# Tuning a helical minibinder against a bacterial DUF302 protein

The starting design was a 65-residue minibinder that laid its first two helices against a bacterial DUF302 domain-containing protein.

Target: MTYHFSKTVELPFDAAVAATIAALKHHGFGVLTQIDVKDTLNKKLGADFRPYLILGACNPKLAHEALTLEDKIGTMLPCNVVIQQHDGGKVEISAVDPVASMAAVENPKLGTVAGQVRELLKQVVADIA

Starting binder: SVRRRWVNRGLSRLKRILIKHEHKITDDEFHNLFKEYVRKIRQAESEREAKRILDDLDRELAKLQ

Here is the predicted structure of the unmutated complex.
Amino acid sequence: MTYHFSKTVELPFDAAVAATIAALKHHGFGVLTQIDVKDTLNKKLGADFRPYLILGACNPKLAHEALTLEDKIGTMLPCNVVIQQHDGGKVEISAVDPVASMAAVENPKLGTVAGQVRELLKQVVADIA
Amino acid sequence: SVRRRWVNRGLSRLKRILIKHEHKITDDEFHNLFKEYVRKIRQAESEREAKRILDDLDRELAKLQ
């Protein structure tokens, strides 16, 4: 079992980012954070890294429930969605599987919430144009 | 290829059109229009047809309040 749901899309990178944000919003996720890894590694290290963007996605109702059930769960939030352009130009989108990422959290009450977020993120990835 | 290049230009333009008018449409409409017009641009037989499809979309969205 892997820790992500991934899809290669035939979109230019800028369109893939917009399409991902649109699919997230359609499925009840807002985008709370955005980390431009290429820009960051260039500025901090002078590295020439590939386009790589990390979006922090949040469904407010499910995040509120998770935080109520496990007060330190914010260390695993928000749910990250990665958009990257590989050498050769292929654009890939990867959403975290929160059931896998929270495997170390021994709180049975989280199982239902993590499963609900997992199914929504599967749908997001499948629904990206 | 020549086709791949103008299809990609069309898809980037599609993104710009939808963002330009995003305040006039719901998030669901945005998402559904994005999916619909990606399909239309990929199925266009020429760059001229792709441009016409995008011009028509831009004009229709411009009519919205």
């Amino acid at each position: 079992m892997t820790y992500h749901f991934s899809k290669t899309v035939e979109l230019p990178f800028d369109a893939a980012v917009a399409a991902t944000i649109a699919a997230l919003k359609h499925h009840g996720f807002g985008v709370l954070t955005q980390i431009d890894v290429k820009d960051t590694l260039n500025k901090k290290l002078g590295a020439d890294f590939r386009p790589y963007l990390i979006l922090g996605a949040c469904n407010p109702k499910l995040a509120h429930e998770a935080l109520t059930l496990e007060d330190k769960i914010g260390t695993m939030l928000p749910c990250n969605v990665v958009i990257q352009q590989h050498d050769g130009g292929k654009v890939e989108i990867s959403a975290v599987d929160p059931v896998a990422s929270m495997a170390a959290v021994e709180n049975p009450k989280l199982g239902t919430v993590a499963g609900q977020v997992r199914e929504l993120l599967k749908q997001v990835v499948a629904d990206i144009a | 290829s020549v086709r791949r290049r103008w299809v990609n230009r069309g898809l980037s333009r599609l993104k710009r059109i939808l963002i330009k008018h995003e305040h006039k449409i719901t998030d669901d409409e945005f998402h559904n229009l994005f999916k619909e017009y990606v399909r239309k641009i990929r199925q266009a037989e020429s760059e001229r047809e792709a441009k016409r499809i995008l011009d028509d979309l831009d004009r229709e969205l411009a009519k919205l309040q």

Binder helix 1 sat beside the target's loop residues L11 and P12 and the start of the following helix. Binder helix 2 ran along that helix's alanine-rich face, from target A15 to H26, and also reached target E10, L11, D127 and A129. All structures and effects on binding described here were computed, and none has been tested by experiment.

Each step made one change to the best binder design so far.

## Step 1: K15H

K15H, in helix 1, ranked far lower than the start. Lysine had rested against target D14, A15 and A18, forming a salt bridge with D14. Histidine is shorter and mostly uncharged, but the variant could not be placed reliably, so the cause remained uncertain.

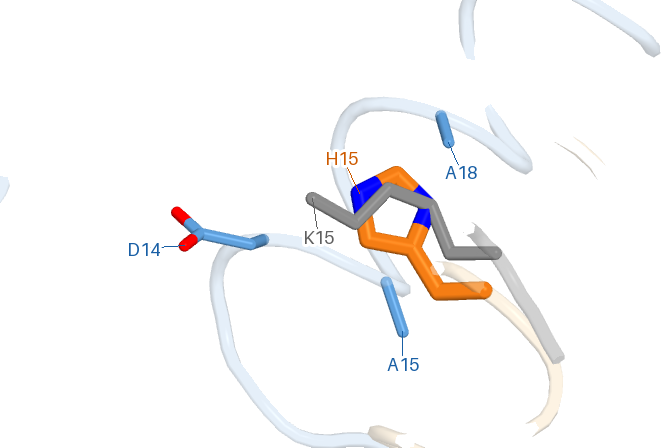
Binder K15H, with the old side chain in gray, the new one in orange and target D14, A15 and A18 in blue. Throughout, dashed lines are the polar contacts of just the one model drawn; the description keeps to bonds found in a majority of the models.

## Step 2: H31I

With H31I, in helix 2, predicted affinity decreased sharply. Histidine had nestled among target A22, A23, H26 and D127, whereas the variant had no dependable binding position. Branched isoleucine may have been a poor substitute for a flat ring.

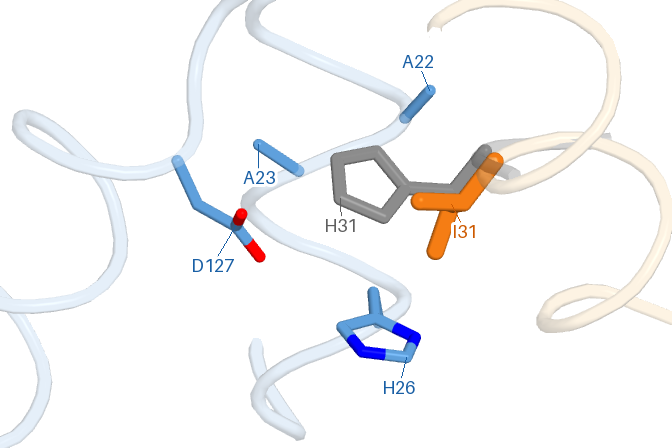
H31I overlaid on the earlier pose, with target A22, A23, H26 and D127.

## Step 3: L11R

L11R, in helix 1, sent computed binding far down. The binder's leucine had touched target L11 and P12, and with arginine the docking became uncertain. A charged group probably suited this nonpolar loop patch poorly.

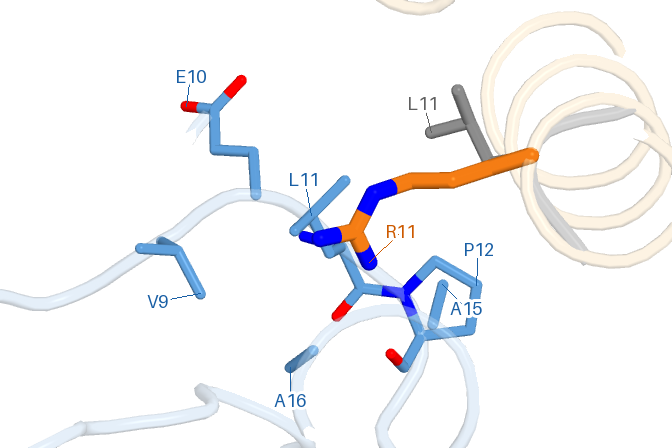
L11R overlaid on the earlier pose, near target E10, L11, P12 and A15.

## Step 4: S12F

After S12F, in helix 1, the modelled interface deteriorated severely. Serine had hydrogen-bonded to target D14. Phenylalanine cannot make that bond and would put a bulky hydrophobe beside a charge, which may explain why no convincing complex emerged.

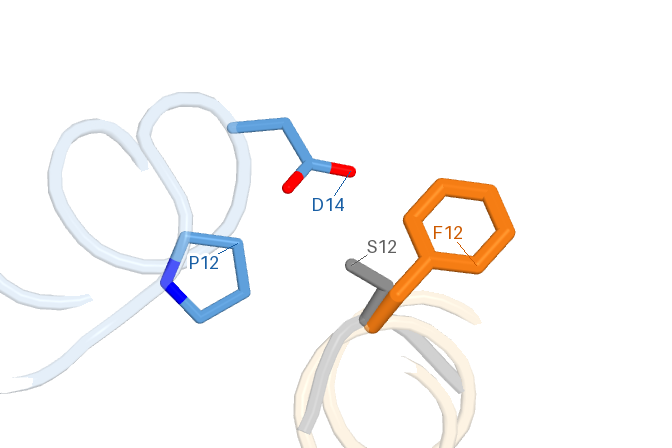
S12F overlaid on the earlier pose, with target P12 and D14.

## Step 5: F30Y

F30Y, in helix 2, ranked much lower. Phenylalanine had leaned on target A22, while the variant's placement was unresolved. Tyrosine adds only a hydroxyl, suggesting little tolerance for extra length or polarity against this alanine surface.

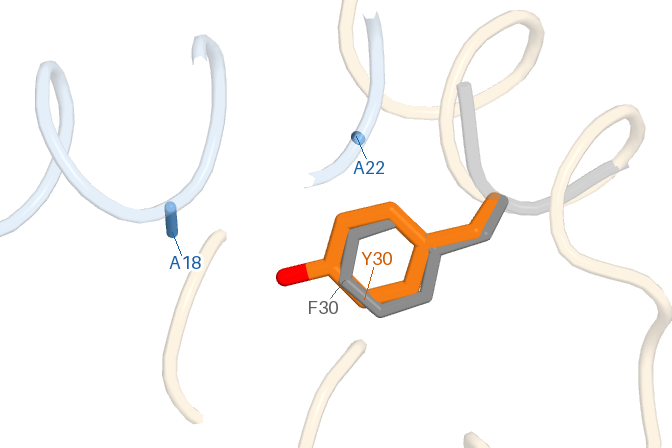
F30Y overlaid on the earlier pose, with target A18 and A22.

## Step 6: F34T

F34T, in helix 2, greatly decreased predicted affinity. The ring had covered target A15, A18 and A19, and without it no trustworthy arrangement was found. Threonine was probably too short to cover their small methyl groups.

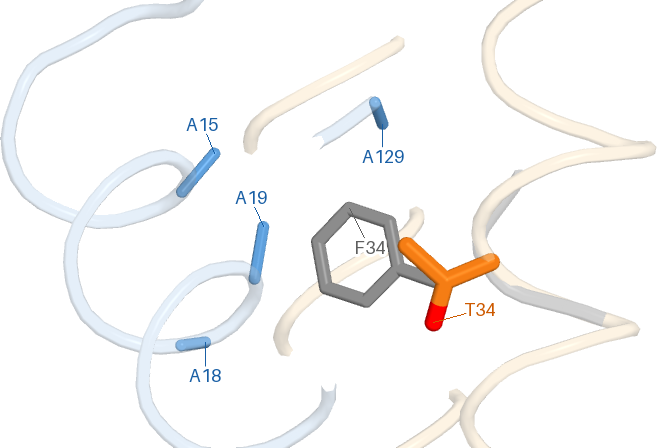
F34T overlaid on the earlier pose, with target A15, A18, A19 and A129.

## Step 7: H31F

H31F ranked higher than the start and became the best design so far. Phenylalanine kept histidine's neighbors, target A22, A23, H26 and D127. The gain plausibly came from preserving a flat ring while offering the alanines a more hydrophobic surface.

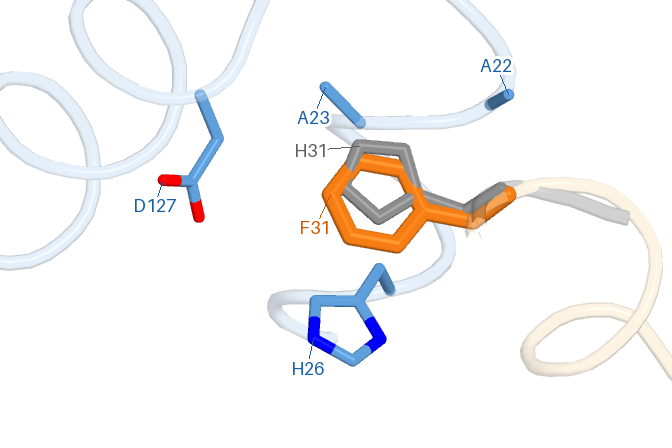
H31F among target A22, A23, H26 and D127.

## Step 8: F31L

With F31L, computed binding went down steeply from the new best. The ring had fitted against target A22, A23, H26 and D127, but the leucine variant could not be positioned with confidence. Hydrophobicity alone seemed insufficient, and binder F31 stayed.

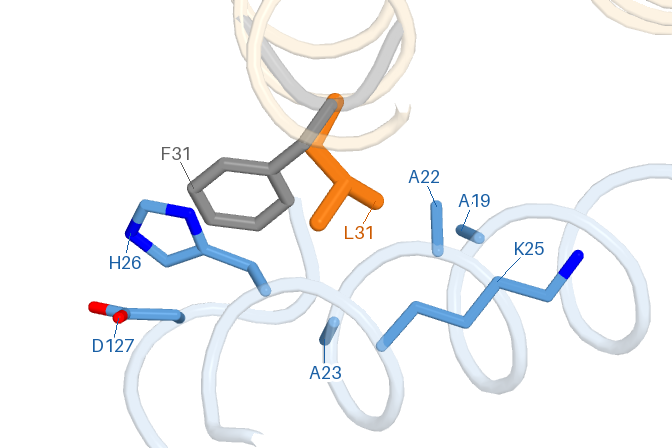
F31L overlaid on the earlier pose, near target A22, A23, H26 and D127.

## Step 9: F30W

F30W made the modelled interface deteriorate greatly. Tryptophan kept the contact with target A22 and added A18. Meanwhile, binder F34 lost target A15 and A18 and touched target L11 instead. The larger ring apparently gained its contact at a neighbor's expense.

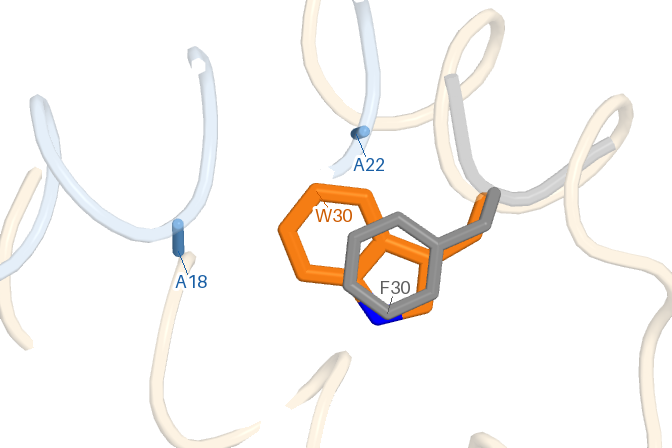
F30W beside target A18 and A22.

## Step 10: F34L

Under F34L, predicted affinity decreased. Where phenylalanine had spanned target A15, A18 and A19, leucine reached only A19. Together with the threonine result, this suggested that the position needed a broad nonpolar side chain.

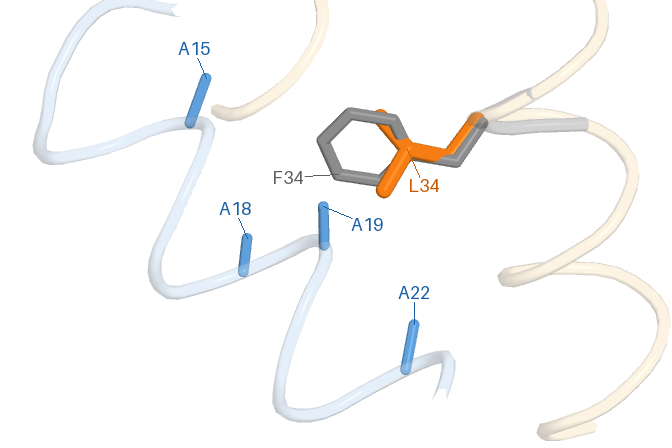
F34L with target A15, A18, A19 and A22.

## Step 11: D27A

D27A, in helix 2, ranked lower. Aspartate had lain against target K25, which alanine only grazed. Both reach and a negative charge near the lysine may have helped, although no salt bridge had been seen.

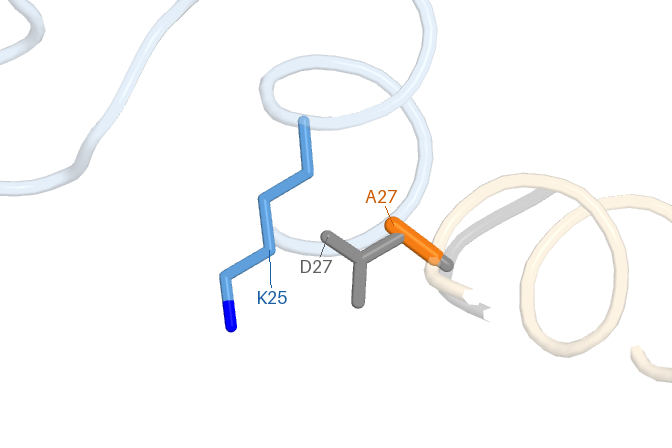
D27A beside target K25.

## Step 12: F30Y

F30Y, now in the design carrying F31, again drove computed binding far down. Phenylalanine's contact with target A22 gave way to an ill-defined complex. The new ring next door evidently did not make the hydroxyl acceptable.

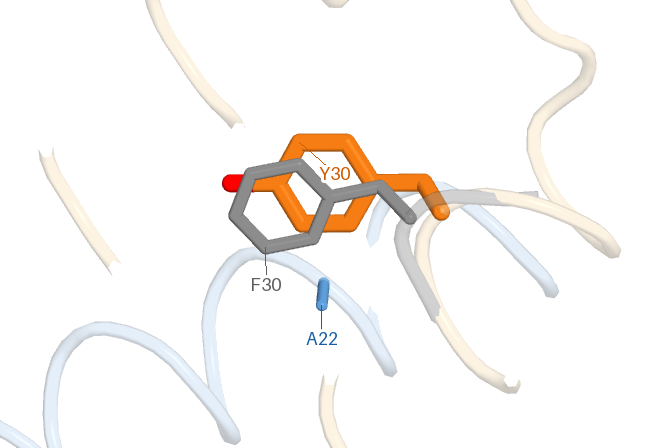
F30Y beside target A22.

## Step 13: L11F

L11F increased predicted affinity and was carried forward with H31F. Like leucine before it, phenylalanine rested on target L11 and P12. Its wider face probably covered the patch more fully while, unlike arginine, keeping it nonpolar. Aromatic rings often sit well against proline.

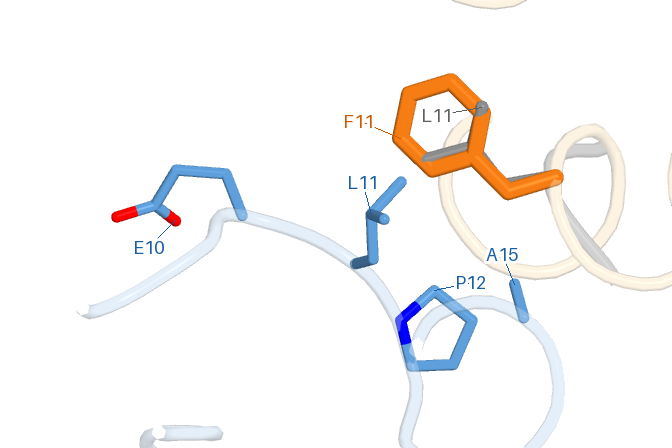
Binder L11F with target E10, L11, P12 and A15.

## Step 14: K15A

With K15A, the modelled interface improved, and the change joined H31F and L11F. The new alanine touched only target A15, giving up A18 and the salt bridge to D14.

That bridge was therefore dispensable in this design, so its loss alone may not explain step 1. Alanine favors helices and is compact, whereas histidine may have fitted awkwardly. The contacts themselves did not explain the gain, and the two changes were made in different backgrounds.

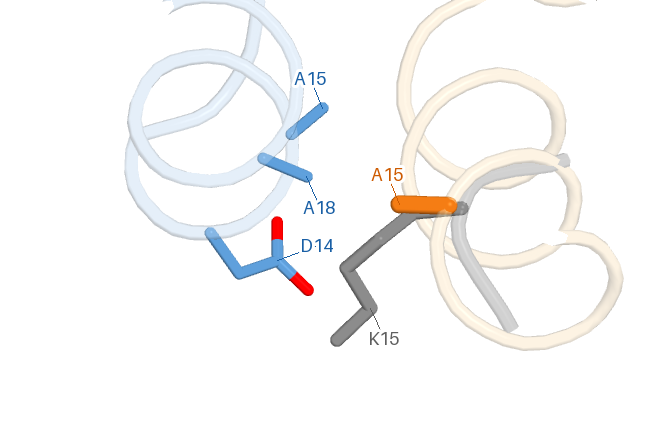
Binder K15A with target D14, A15 and A18.

## Step 15: R42V

R42V, in helix 2, ranked lower than the best design so far. By then, arginine was hydrogen-bonding to the backbone of target loop residues E10 and A129. Valine, short and lacking side-chain donors, made no lasting contact, which likely accounted for the loss.

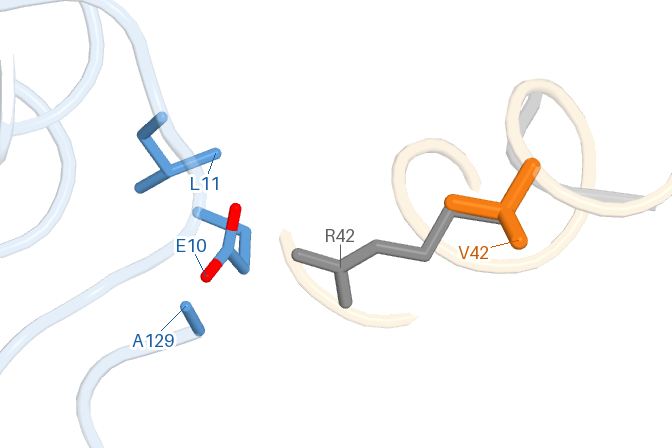
R42V near target E10, L11 and A129.

## Step 16: F31P

F31P brought a large decrease in predicted affinity. Proline touched target A22, K25 and H26, losing A23 and D127, and the binder shifted. Binder S12 and D28 lost their respective hydrogen bonds to target D14 and H26, and binder A15 moved from target A15 to D14.

New salt bridges, from binder R16 to target D14 and binder E22 to target K25, did not compensate. Besides removing the aromatic ring, proline probably strained helix 2.

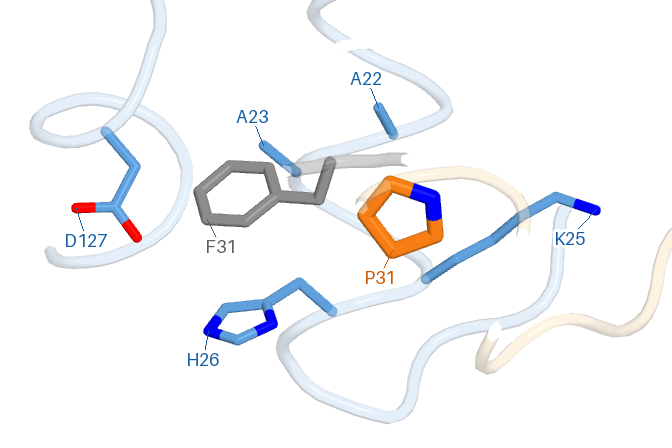
F31P with target A22, A23, K25, H26 and D127.

## Step 17: D28L

After D28L, in helix 2, computed binding went down. Aspartate had hydrogen-bonded to target H26, while leucine scarcely reached it. This end of the interface appeared to prefer a polar partner.

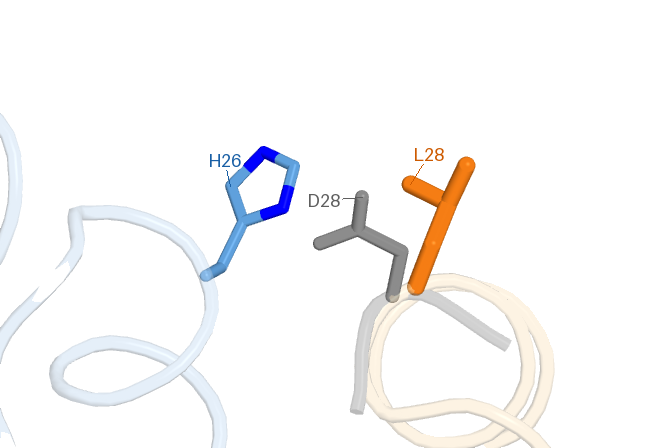
D28L beside target H26.

## Step 18: F30L

F30L left predicted affinity essentially unchanged and was not kept. Leucine still met target A22, although binder F31 lost target A22 and binder F34 lost target A15. Position 30 thus seemed to need moderate nonpolar bulk more than aromaticity.

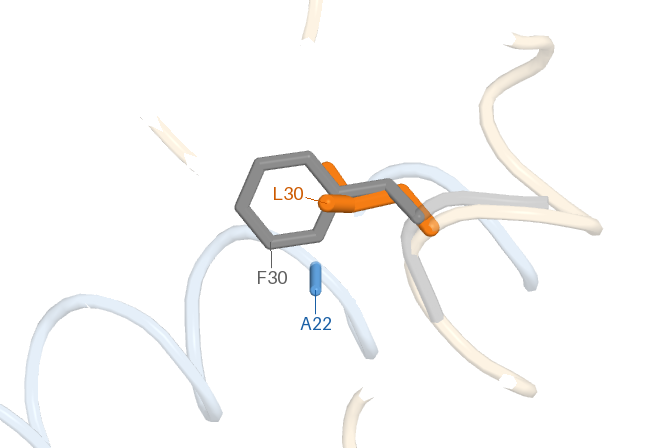
F30L beside target A22.

## The final design

The best design overall came from step 14. It carried L11F, K15A and H31F, ranked far higher than the start and had a confidently predicted interface.

Final binder: SVRRRWVNRGFSRLARILIKHEHKITDDEFFNLFKEYVRKIRQAESEREAKRILDDLDRELAKLQ

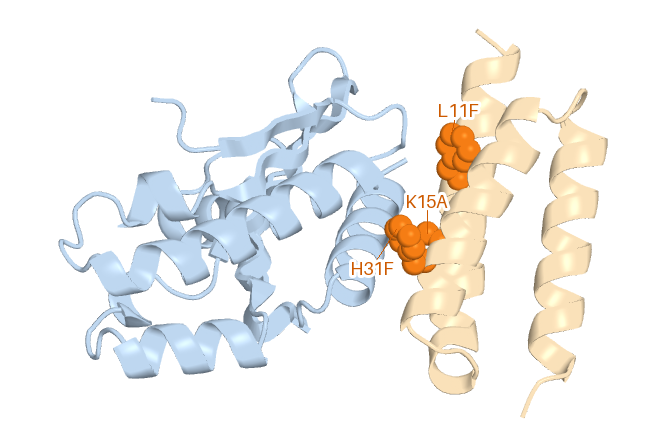
The final complex, with the target in pale blue, the binder in pale orange and the side chains changed by L11F, K15A and H31F as orange spheres.

## What this target wants from a binder

The predictions favored nonpolar cover for the target's alanine-rich helix. Phenylalanine was the best residue tried at binder position 31, against target A22, A23, H26 and D127, and at position 34, over target A15, A18 and A19. Position 30 accepted phenylalanine or leucine against target A22. In helix 1, they favored phenylalanine at 11, on target L11 and P12, and a small alanine at 15.

Around this core, the predictions favored keeping polar partners: binder S12 for target D14, binder D27 for target K25, binder D28 for target H26, and binder R42 for the target's loop backbone. They argued against nonpolar replacements at those sites, and against arginine at binder position 11, histidine at 15, tyrosine or tryptophan at 30, aliphatic residues or proline at 31, and smaller side chains at 34.